Q: The target is a bacterial DUF6429 domain-containing protein, with this sequence: MEYDKDKVDEMTLALMFLVTSKQGDGGKAWRAFDLQTLHRLHAKGWLGEPKSREILVPVTPEGMKKAEELFRKHFQT

The starting binder is a nanobody, numbered sequentially along its chain: QVQLQESGGGLVQAGGSLRLSCAASGSIVSSMIMGWYRQAPGKQRELVAHSLTDGSIYYADSVKGRFTISRDNAKNTVYLQMNSLKPEDTAVYYCNAVEEISPLDSDDYWGQGTQVTVSS

Structure prediction before any mutation:
């Protein structure tokens, strides 16, 4: 099935806003998303490196801002 | 048990080109997320190029248009073609492989690195 990976990445990051704990300028989030999407988000500069066997993934300061922006855009009432 | 061996680094003048190679053993590159990272002295390791198993390819903004990641599945090898090199590209370049072990987790592998030095 062909699909828009950039849209998947944005929606995934938006939903990660709900599970991200703030730490300093960035955060940590539960990595319970598909591995390809997590690595695309890392390549986009929104996540730190998803590491083997770790249940949390770092969220960069840019990722924190983008996650909130996308969440508000798509889900805020 | 994937092992990665980088080669092709060296000294080159600004404006020049190099091709890095990453030969893999213990698994097939077509089944793994393959990437190139670099680390300059005193800096954090940064992602340079990423080739996902779904065919997606991503480049850091600082290298777009100059660097190309590619795969040769018959040789089980991944390449980084680096053109129009700048002194700022000077770093140790690392090959990275991510092998999915479940939908939510992976085994990550790293090569030993190859030095690229770009003189002005």
């Amino acid at each position: 099935m062909e699909y828009d990976k950039d849209k998947v990445d944005e929606m995934t990051l938006a939903l990660m806003f709900l599970v991200t704990s703030k730490q300093g300028d960035g955060g940590k989030a539960w990595r319970a998303f598909d591995l390809q999407t997590l690595h695309r988000l890392h390549a986009k500069g929104w996540l730190g490196e998803p590491k083997s066997r770790e249940i949390l993934v770092p969220v960069t300061p840019e990722g924190m801002k983008k996650a909130e922006e996308l969440f508000r855009k798509h889900f805020q009432t | 048990q994937v092992q990665l061996q980088e080669s092709g680094g060296g000294l080159v003048q600004a404006g020049g080109s190099l091709r890095l190679s990453c030969a893999a053993s213990g698994s097939i590159v077509s089944s793994m997320i393959m990437g190139w990272y670099r680390q300059a002295p005193g800096k954090q390791r940064e992602l340079v190029a990423h080739s996902l198993t779904d065919g997606s390819i991503y480049y850091a903004d600082s290298v777009k248009g100059r660097f190309t990641i590619s795969r040769d599945n018959a040789k089980n090898t991944v390449y980084l073609q680096m053109n129009s090199l700048k002194p700022e590209d000077t770093a140790v370049y690392y090959c990275n492989a991510v092998e999915e072990i479940s939908p939510l987790d992976s085994d990550d592998y790293w090569g030993q690195g190859t030095q690229v030095t770009v003189s002005s």

All structures and binding outcomes here are predictions from modeled complexes, not measurements.

The first step is Y58W, in the binder's CDR2. What does it do?

A: Y58 has no dependable contacts, because the model cannot place the starting nanobody reliably on the target. The variant ranks worse. Its placement is also uncertain, so no contact explains the drop.

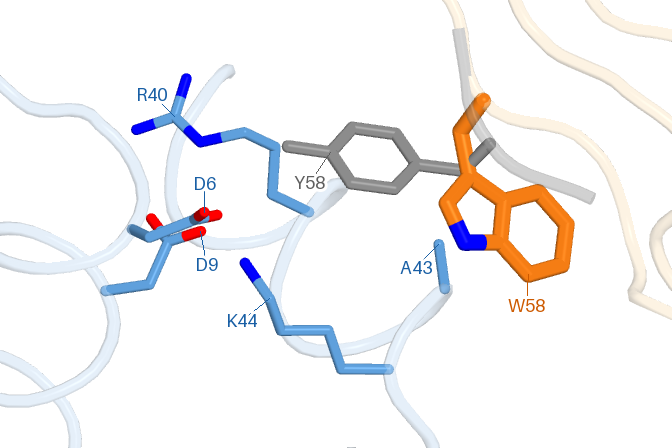
Y58W is shown near target R40, A43 and K44, with the old side chain gray, the new one orange and target residues blue. Throughout, dashed lines are the polar contacts of just the one model drawn; a bond that most other predictions lack is treated as absent in the text.

Q: What about I33D+L52D, in CDR1 and CDR2?

A: Neither original residue has a known partner. The calculation disfavors the pair, and the binding mode stays unresolved. Replacing hydrophobic side chains with charged ones may remove useful packing surface, but that is conjecture.

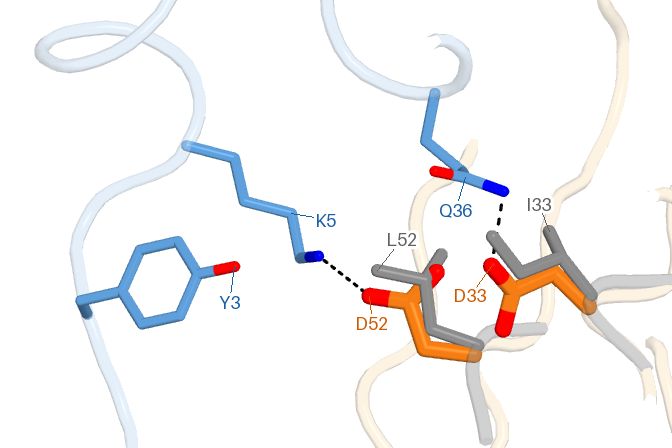
I33D+L52D is shown with target Y3, K5 and Q36, the old binder laid onto the new pose.

Q: And I33P+D54H, in the same loops?

A: Again there are no trustworthy contacts to start from. Predicted binding is weaker, with no settled pose to show why.

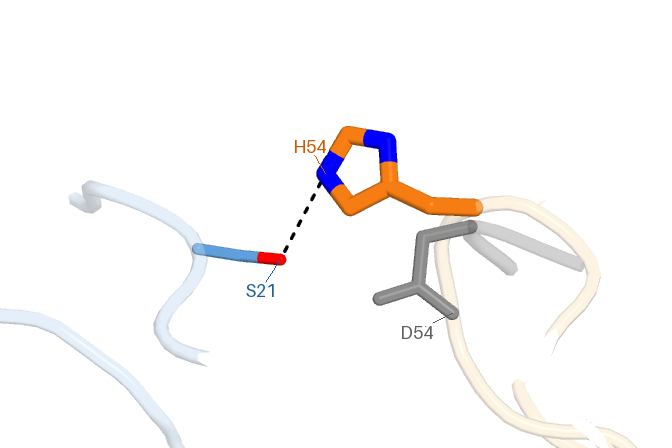
D54H is shown near target S21, the old binder laid onto the new pose.

Q: How does S106A+D108E fare in CDR3?

A: It removes a hydroxyl and lengthens an acidic side chain, neither with an established partner. It ranks worse and still docks ambiguously. The starting sequence remains the incumbent, the best design so far.

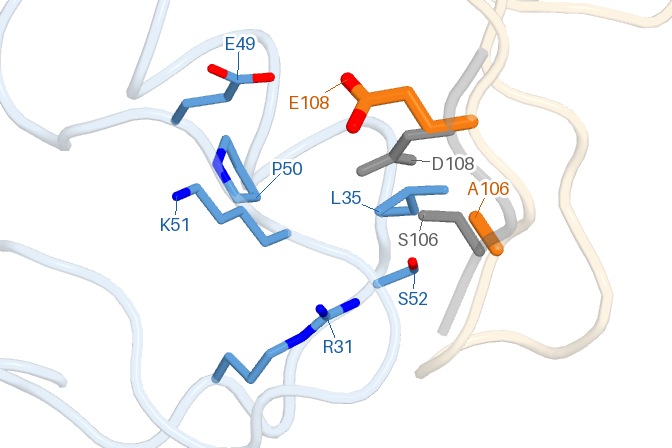
S106A+D108E is shown with target R31, L35 and E49 through S52.

Q: What happens with I33M+D108N?

A: I33 and D108 have no defined contacts in the start. The variant ranks far better and becomes the incumbent, now with a credible pose. Binder M33 rests against Q36 and H39 on a target helix. Binder N108 hydrogen-bonds to target E49 and the backbone of P50, while its own backbone bonds to S52.

Flexible methionine may fit the helix surface better than branched isoleucine, and a neutral amide avoids placing negative charge beside target E49. Because the substitutions arrive together, neither can take the credit alone.

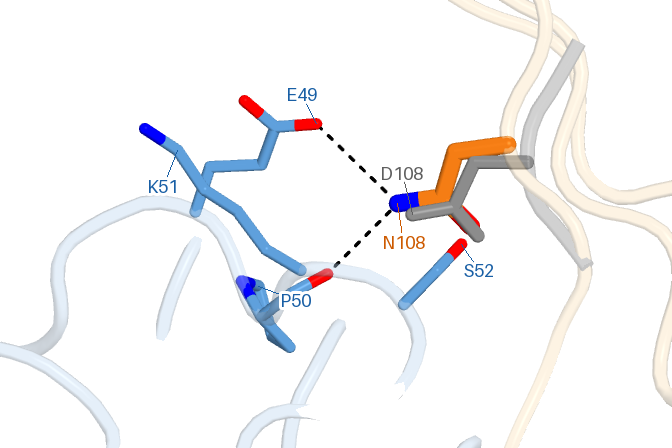
D108N is shown with target E49, P50, K51 and S52.

Q: What does L104H do in CDR3?

A: Binder L104 lies against target F33 and hydrogen-bonds through its backbone to R31. With histidine, predicted affinity decreases sharply. The pose becomes unreliable, so the cause cannot be read from contacts, and the incumbent stays.

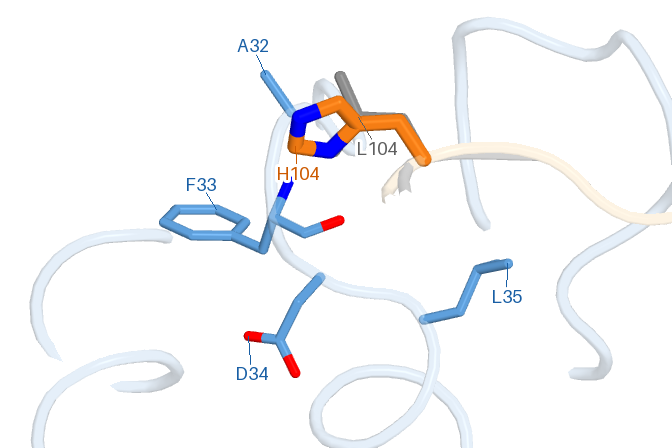
L104H is shown with target A32, F33, D34 and L35.

Q: And L104H+D105N?

A: Beside L104, binder D105 forms salt bridges with target R31 and R53, leans on R53 and hydrogen-bonds to its backbone. The calculation favors this pair, and both substitutions carry forward.

H104 keeps the backbone bond to target R31 and touches A32 and F33. N105 hydrogen-bonds to R31 and to the backbones of R53 and E54, still resting on R53. Elsewhere, binder L52 gains contact with target Q36 and binder I101 with R53, while binder H50 trades its hydrogen bond to H39 for packing.

Histidine alone was disfavored, so asparagine evidently makes the difference when H104 is present. An amide both donates and accepts hydrogen bonds, which may suit this loop better than a carboxylate does. D105N is not tested with L104.

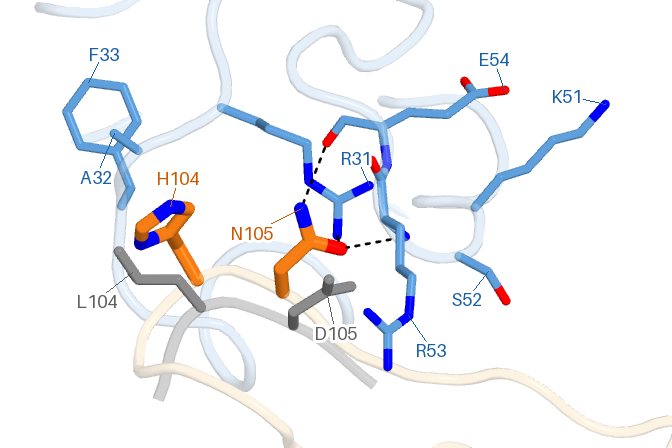
L104H+D105N is shown with target R31 through F33 and K51 through E54.

Q: What about Y58N?

A: Binder Y58 now sits against target A43 and hydrogen-bonds to its backbone. Predicted binding is stronger with asparagine, giving a new incumbent.

N58 keeps only the packing on A43. Nearby, binder T53 gains a backbone hydrogen bond to target Q36 and binder S56 meets R40, although N108 loses its bond to target E49. A smaller side chain may let CDR2 settle closer to the helix. That would fit the poorer ranking of bulky tryptophan, though that came from an uncertain pose.

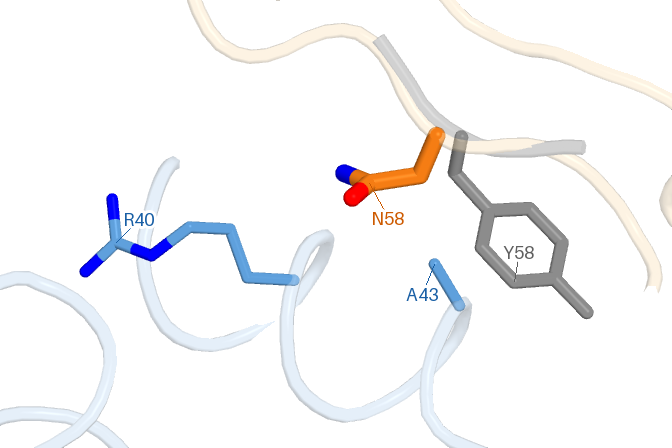
Y58N is shown with target R40 and A43.

Q: How does D54T do?

A: Binder D54 forms a salt bridge with target R40, and it both touches K5 and Q36 and hydrogen-bonds to them through its backbone. The variant is less likely to bind, by the model. T54 engages only Q36, and the contacts just gained by T53 and S56 disappear. Negative charge near the target's lysine and arginine probably helps hold CDR2 in place.

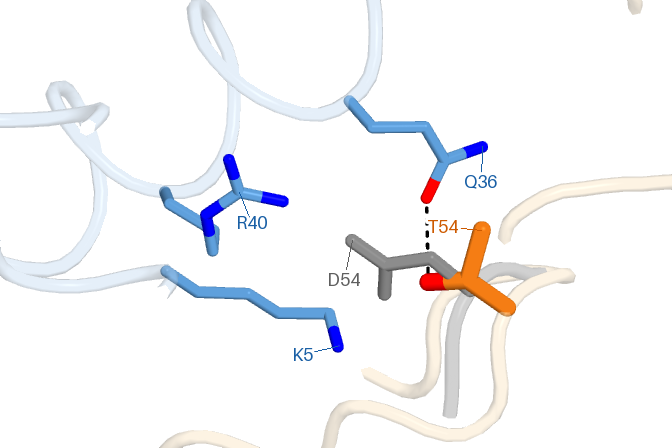
D54T is shown with target K5, Q36 and R40.

Q: And T53N+P103I, spanning CDR2 and CDR3?

A: Binder T53 hydrogen-bonds to target Q36 through both side chain and backbone, and binder P103 makes a backbone-to-backbone bond with target L35. The pair ranks worse. Both backbone bonds survive, I103 adds contact with target D34, and binder H104 gains a bond to the F33 backbone, but N53 lacks the side-chain bond to Q36. That loss, or the loss of proline's rigidity, could be responsible.

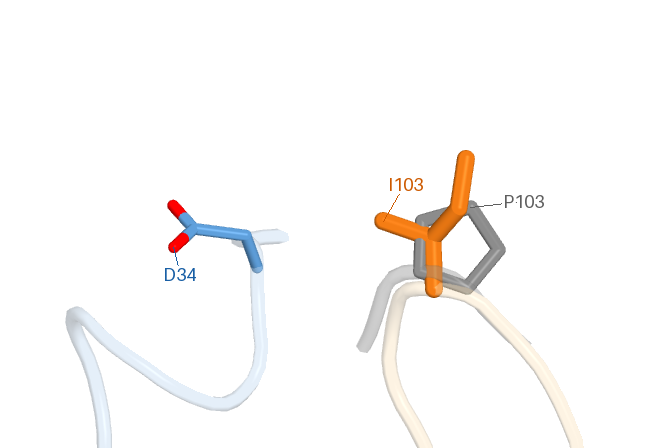
P103I is shown beside target D34.

Q: What does L52T do?

A: Binder L52 nestles against target Q36 and H39. Predicted affinity decreases greatly. T52 only grazes Q36 and R40, and a new contact between binder L47 and target H42 does not compensate. Threonine is probably too short and polar to cover the helix as leucine does.

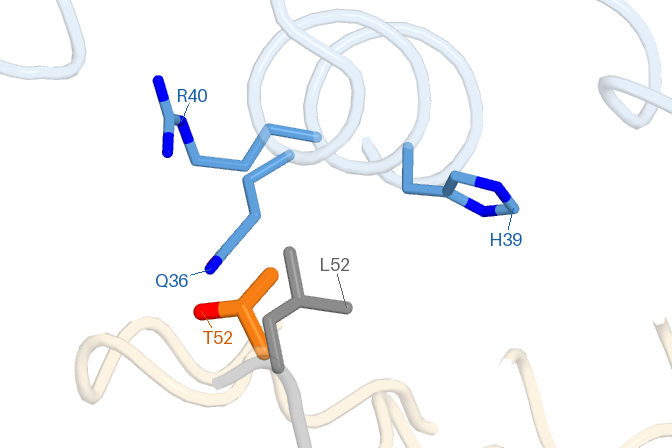
L52T is shown with target Q36, H39 and R40.

Q: And H50T, close by?

A: Binder H50 presses against target H39. The calculation strongly disfavors threonine. It makes only glancing contact with target A43, and binder T53 and S56 lose their backbone bond to Q36 and packing on R40, respectively. The histidine ring seems to provide the reach needed to meet H39 and support the rest of CDR2.

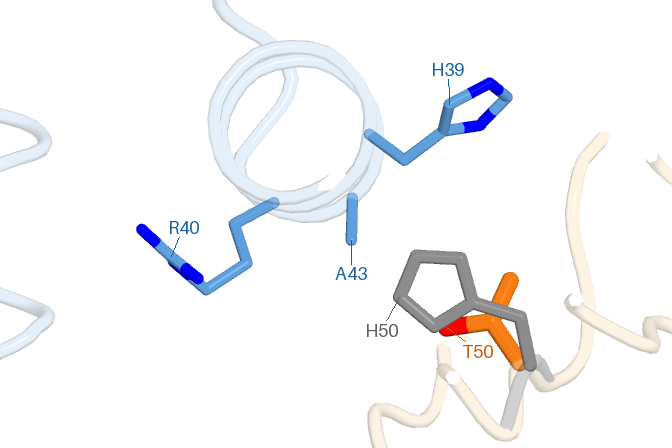
H50T is shown with target H39, R40 and A43.

Q: What comes of P103R+N108T?

A: P103 has its backbone bond to target L35, while N108 bonds to the target's P50 backbone and to S52, which it also lies against. The variant ranks far worse. R103 scarcely reaches L35, and T108 only brushes E49 and S52. Binder V98 and I101 also lose contact with target H39 and R53. CDR3 appears to loosen broadly, though the blame cannot be divided between the substitutions.

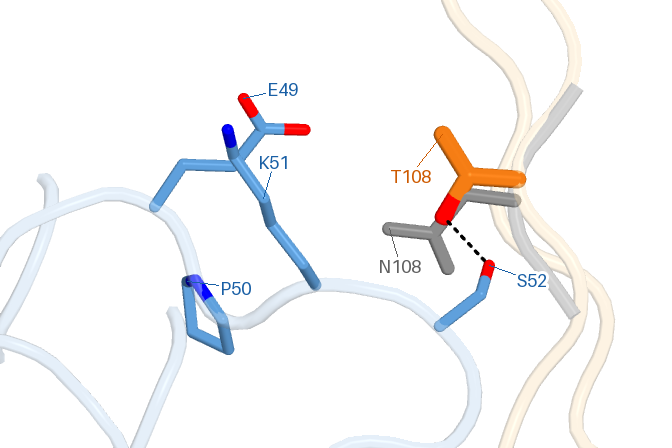
N108T is shown with target E49, P50, K51 and S52.

Q: How about the conservative pair L52I+T53S?

A: Binder L52 covers target Q36 and H39, and T53 hydrogen-bonds to Q36. Predicted binding is much weaker, and the model no longer finds a dependable pose. Isoleucine branches next to the backbone, as threonine does, so that shape may fit poorly at position 52. Serine's missing methyl group could also matter.

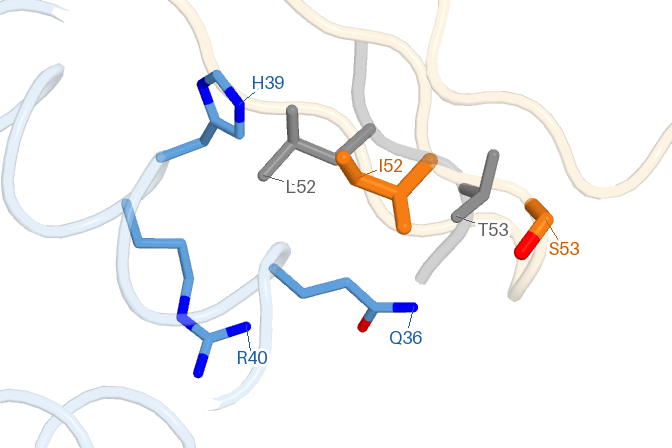
L52I+T53S is shown with target Q36, H39 and R40.

Q: What about G55R+D107R?

A: Binder G55 has no consistent target contact, whereas D107 forms a salt bridge with target R53. This variant is far less likely to bind, by the model, and its placement is uncertain. Reversing the charge at 107 plausibly turns attraction into repulsion, but replacing glycine might also strain the CDR2 turn.

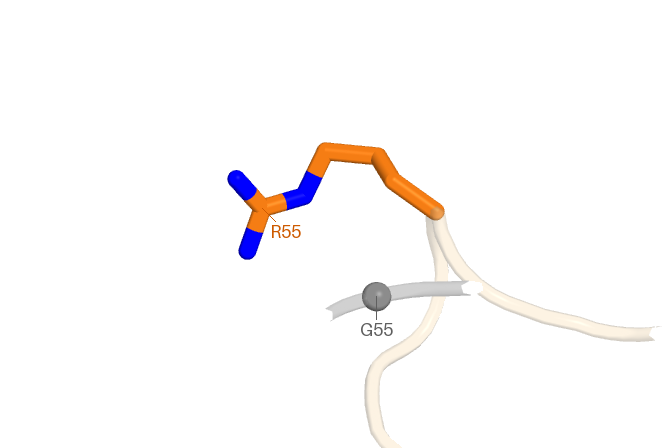
G55R is shown with the variant laid onto the earlier design's pose and no target residue close enough to draw.

Q: What does N105E do?

A: Binder N105 hydrogen-bonds to target R31 and the backbones of R53 and E54, and rests on R53. Predicted affinity decreases. E105 only skims R31, L35 and R53. Despite the nearby arginines, a longer acidic side chain seems unable to reproduce the amide's close fit.

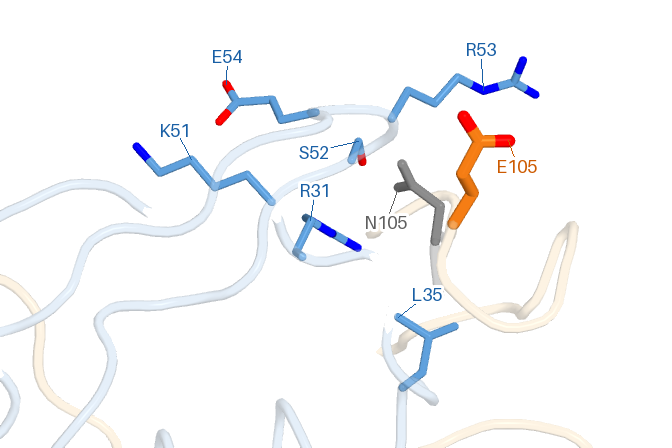
N105E is shown with target R31, L35 and K51 through E54.

Q: And H104G+S106F?

A: Binder H104 touches target A32 and bonds through its backbone to R31, while the backbone of binder S106 pairs with that of target R53. The pair ranks far worse.

G104 keeps only the bond to R31. F106 spreads across target R31, L35 and P50 through S52, but the backbone pairing disappears, as do the bonds from binder P103 to L35 and from N105 to the R53 backbone. The bulky ring may wedge the loops apart, or glycine may make CDR3 too flexible.

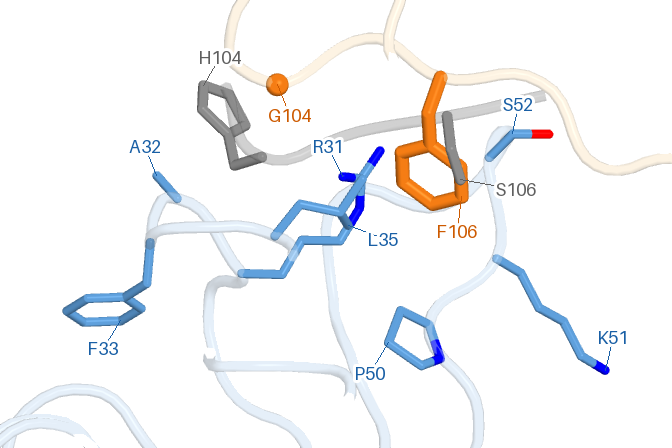
H104G+S106F is shown with target R31 through F33, L35 and P50 through S52.

Q: What happens with N105D?

A: This restores the starting residue where N105 bonds to target R31 and the R53 and E54 backbones. The calculation disfavors it. D105 gains a salt bridge to R53 and keeps its other contacts there, but loses R31 and E54. Binder S106 shifts its backbone bond from target R53 to S52. With both acids ranking below asparagine, the amide's hydrogen bonding appears to matter more than charge here.

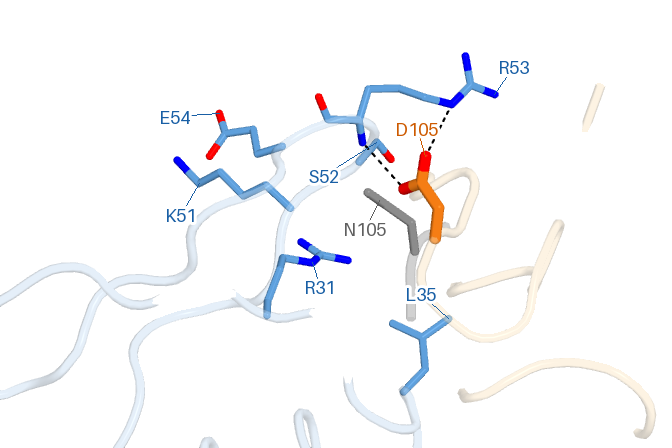
N105D is shown with target R31, L35 and K51 through E54.

Q: Which design is best overall?

A: The incumbent carries I33M+Y58N+L104H+D105N+D108N. It ranks far better than the start, and its predicted interface is confident. Its sequence is: QVQLQESGGGLVQAGGSLRLSCAASGSIVSSMMMGWYRQAPGKQRELVAHSLTDGSINYADSVKGRFTISRDNAKNTVYLQMNSLKPEDTAVYYCNAVEEISPHNSDNYWGQGTQVTVSS

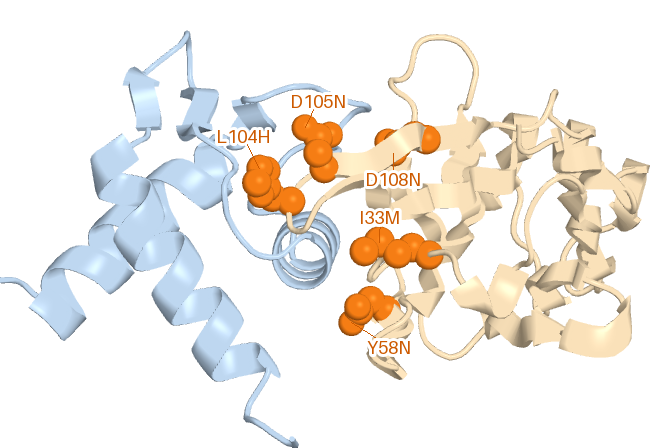
The whole final complex is shown with the target pale blue, the binder pale orange and side chains that differ from the start as orange spheres.

Q: What does this target want from a binder?

A: The predictions favor gripping a helix and the loops on either side of it. On the helix, binder M33, H50 and L52 cover the patch around target Q36 and H39, with enough side-chain reach to pack closely. T53 supplies hydrogen bonds to Q36, acidic D54 pairs with R40, and compact N58 sits against A43. Framework residues Y37 and L47 add contacts with target H42 and A43.

Along the target's loops, the predictions favor a CDR3 that keeps its backbone hydrogen bonds, from binder P103 to target L35, H104 to R31 and S106 to R53. They favor neutral amides at binder 105 and 108, with D107 providing the salt bridge to target R53. H104 is favored only alongside N105.

The substitutions to avoid, by the model, are threonine at binder 50, 52 or 54 and an acid at 105 beside H104. Arginine at 103 or 107 and phenylalanine at 106 also look unfavorable, though each appears only with another substitution.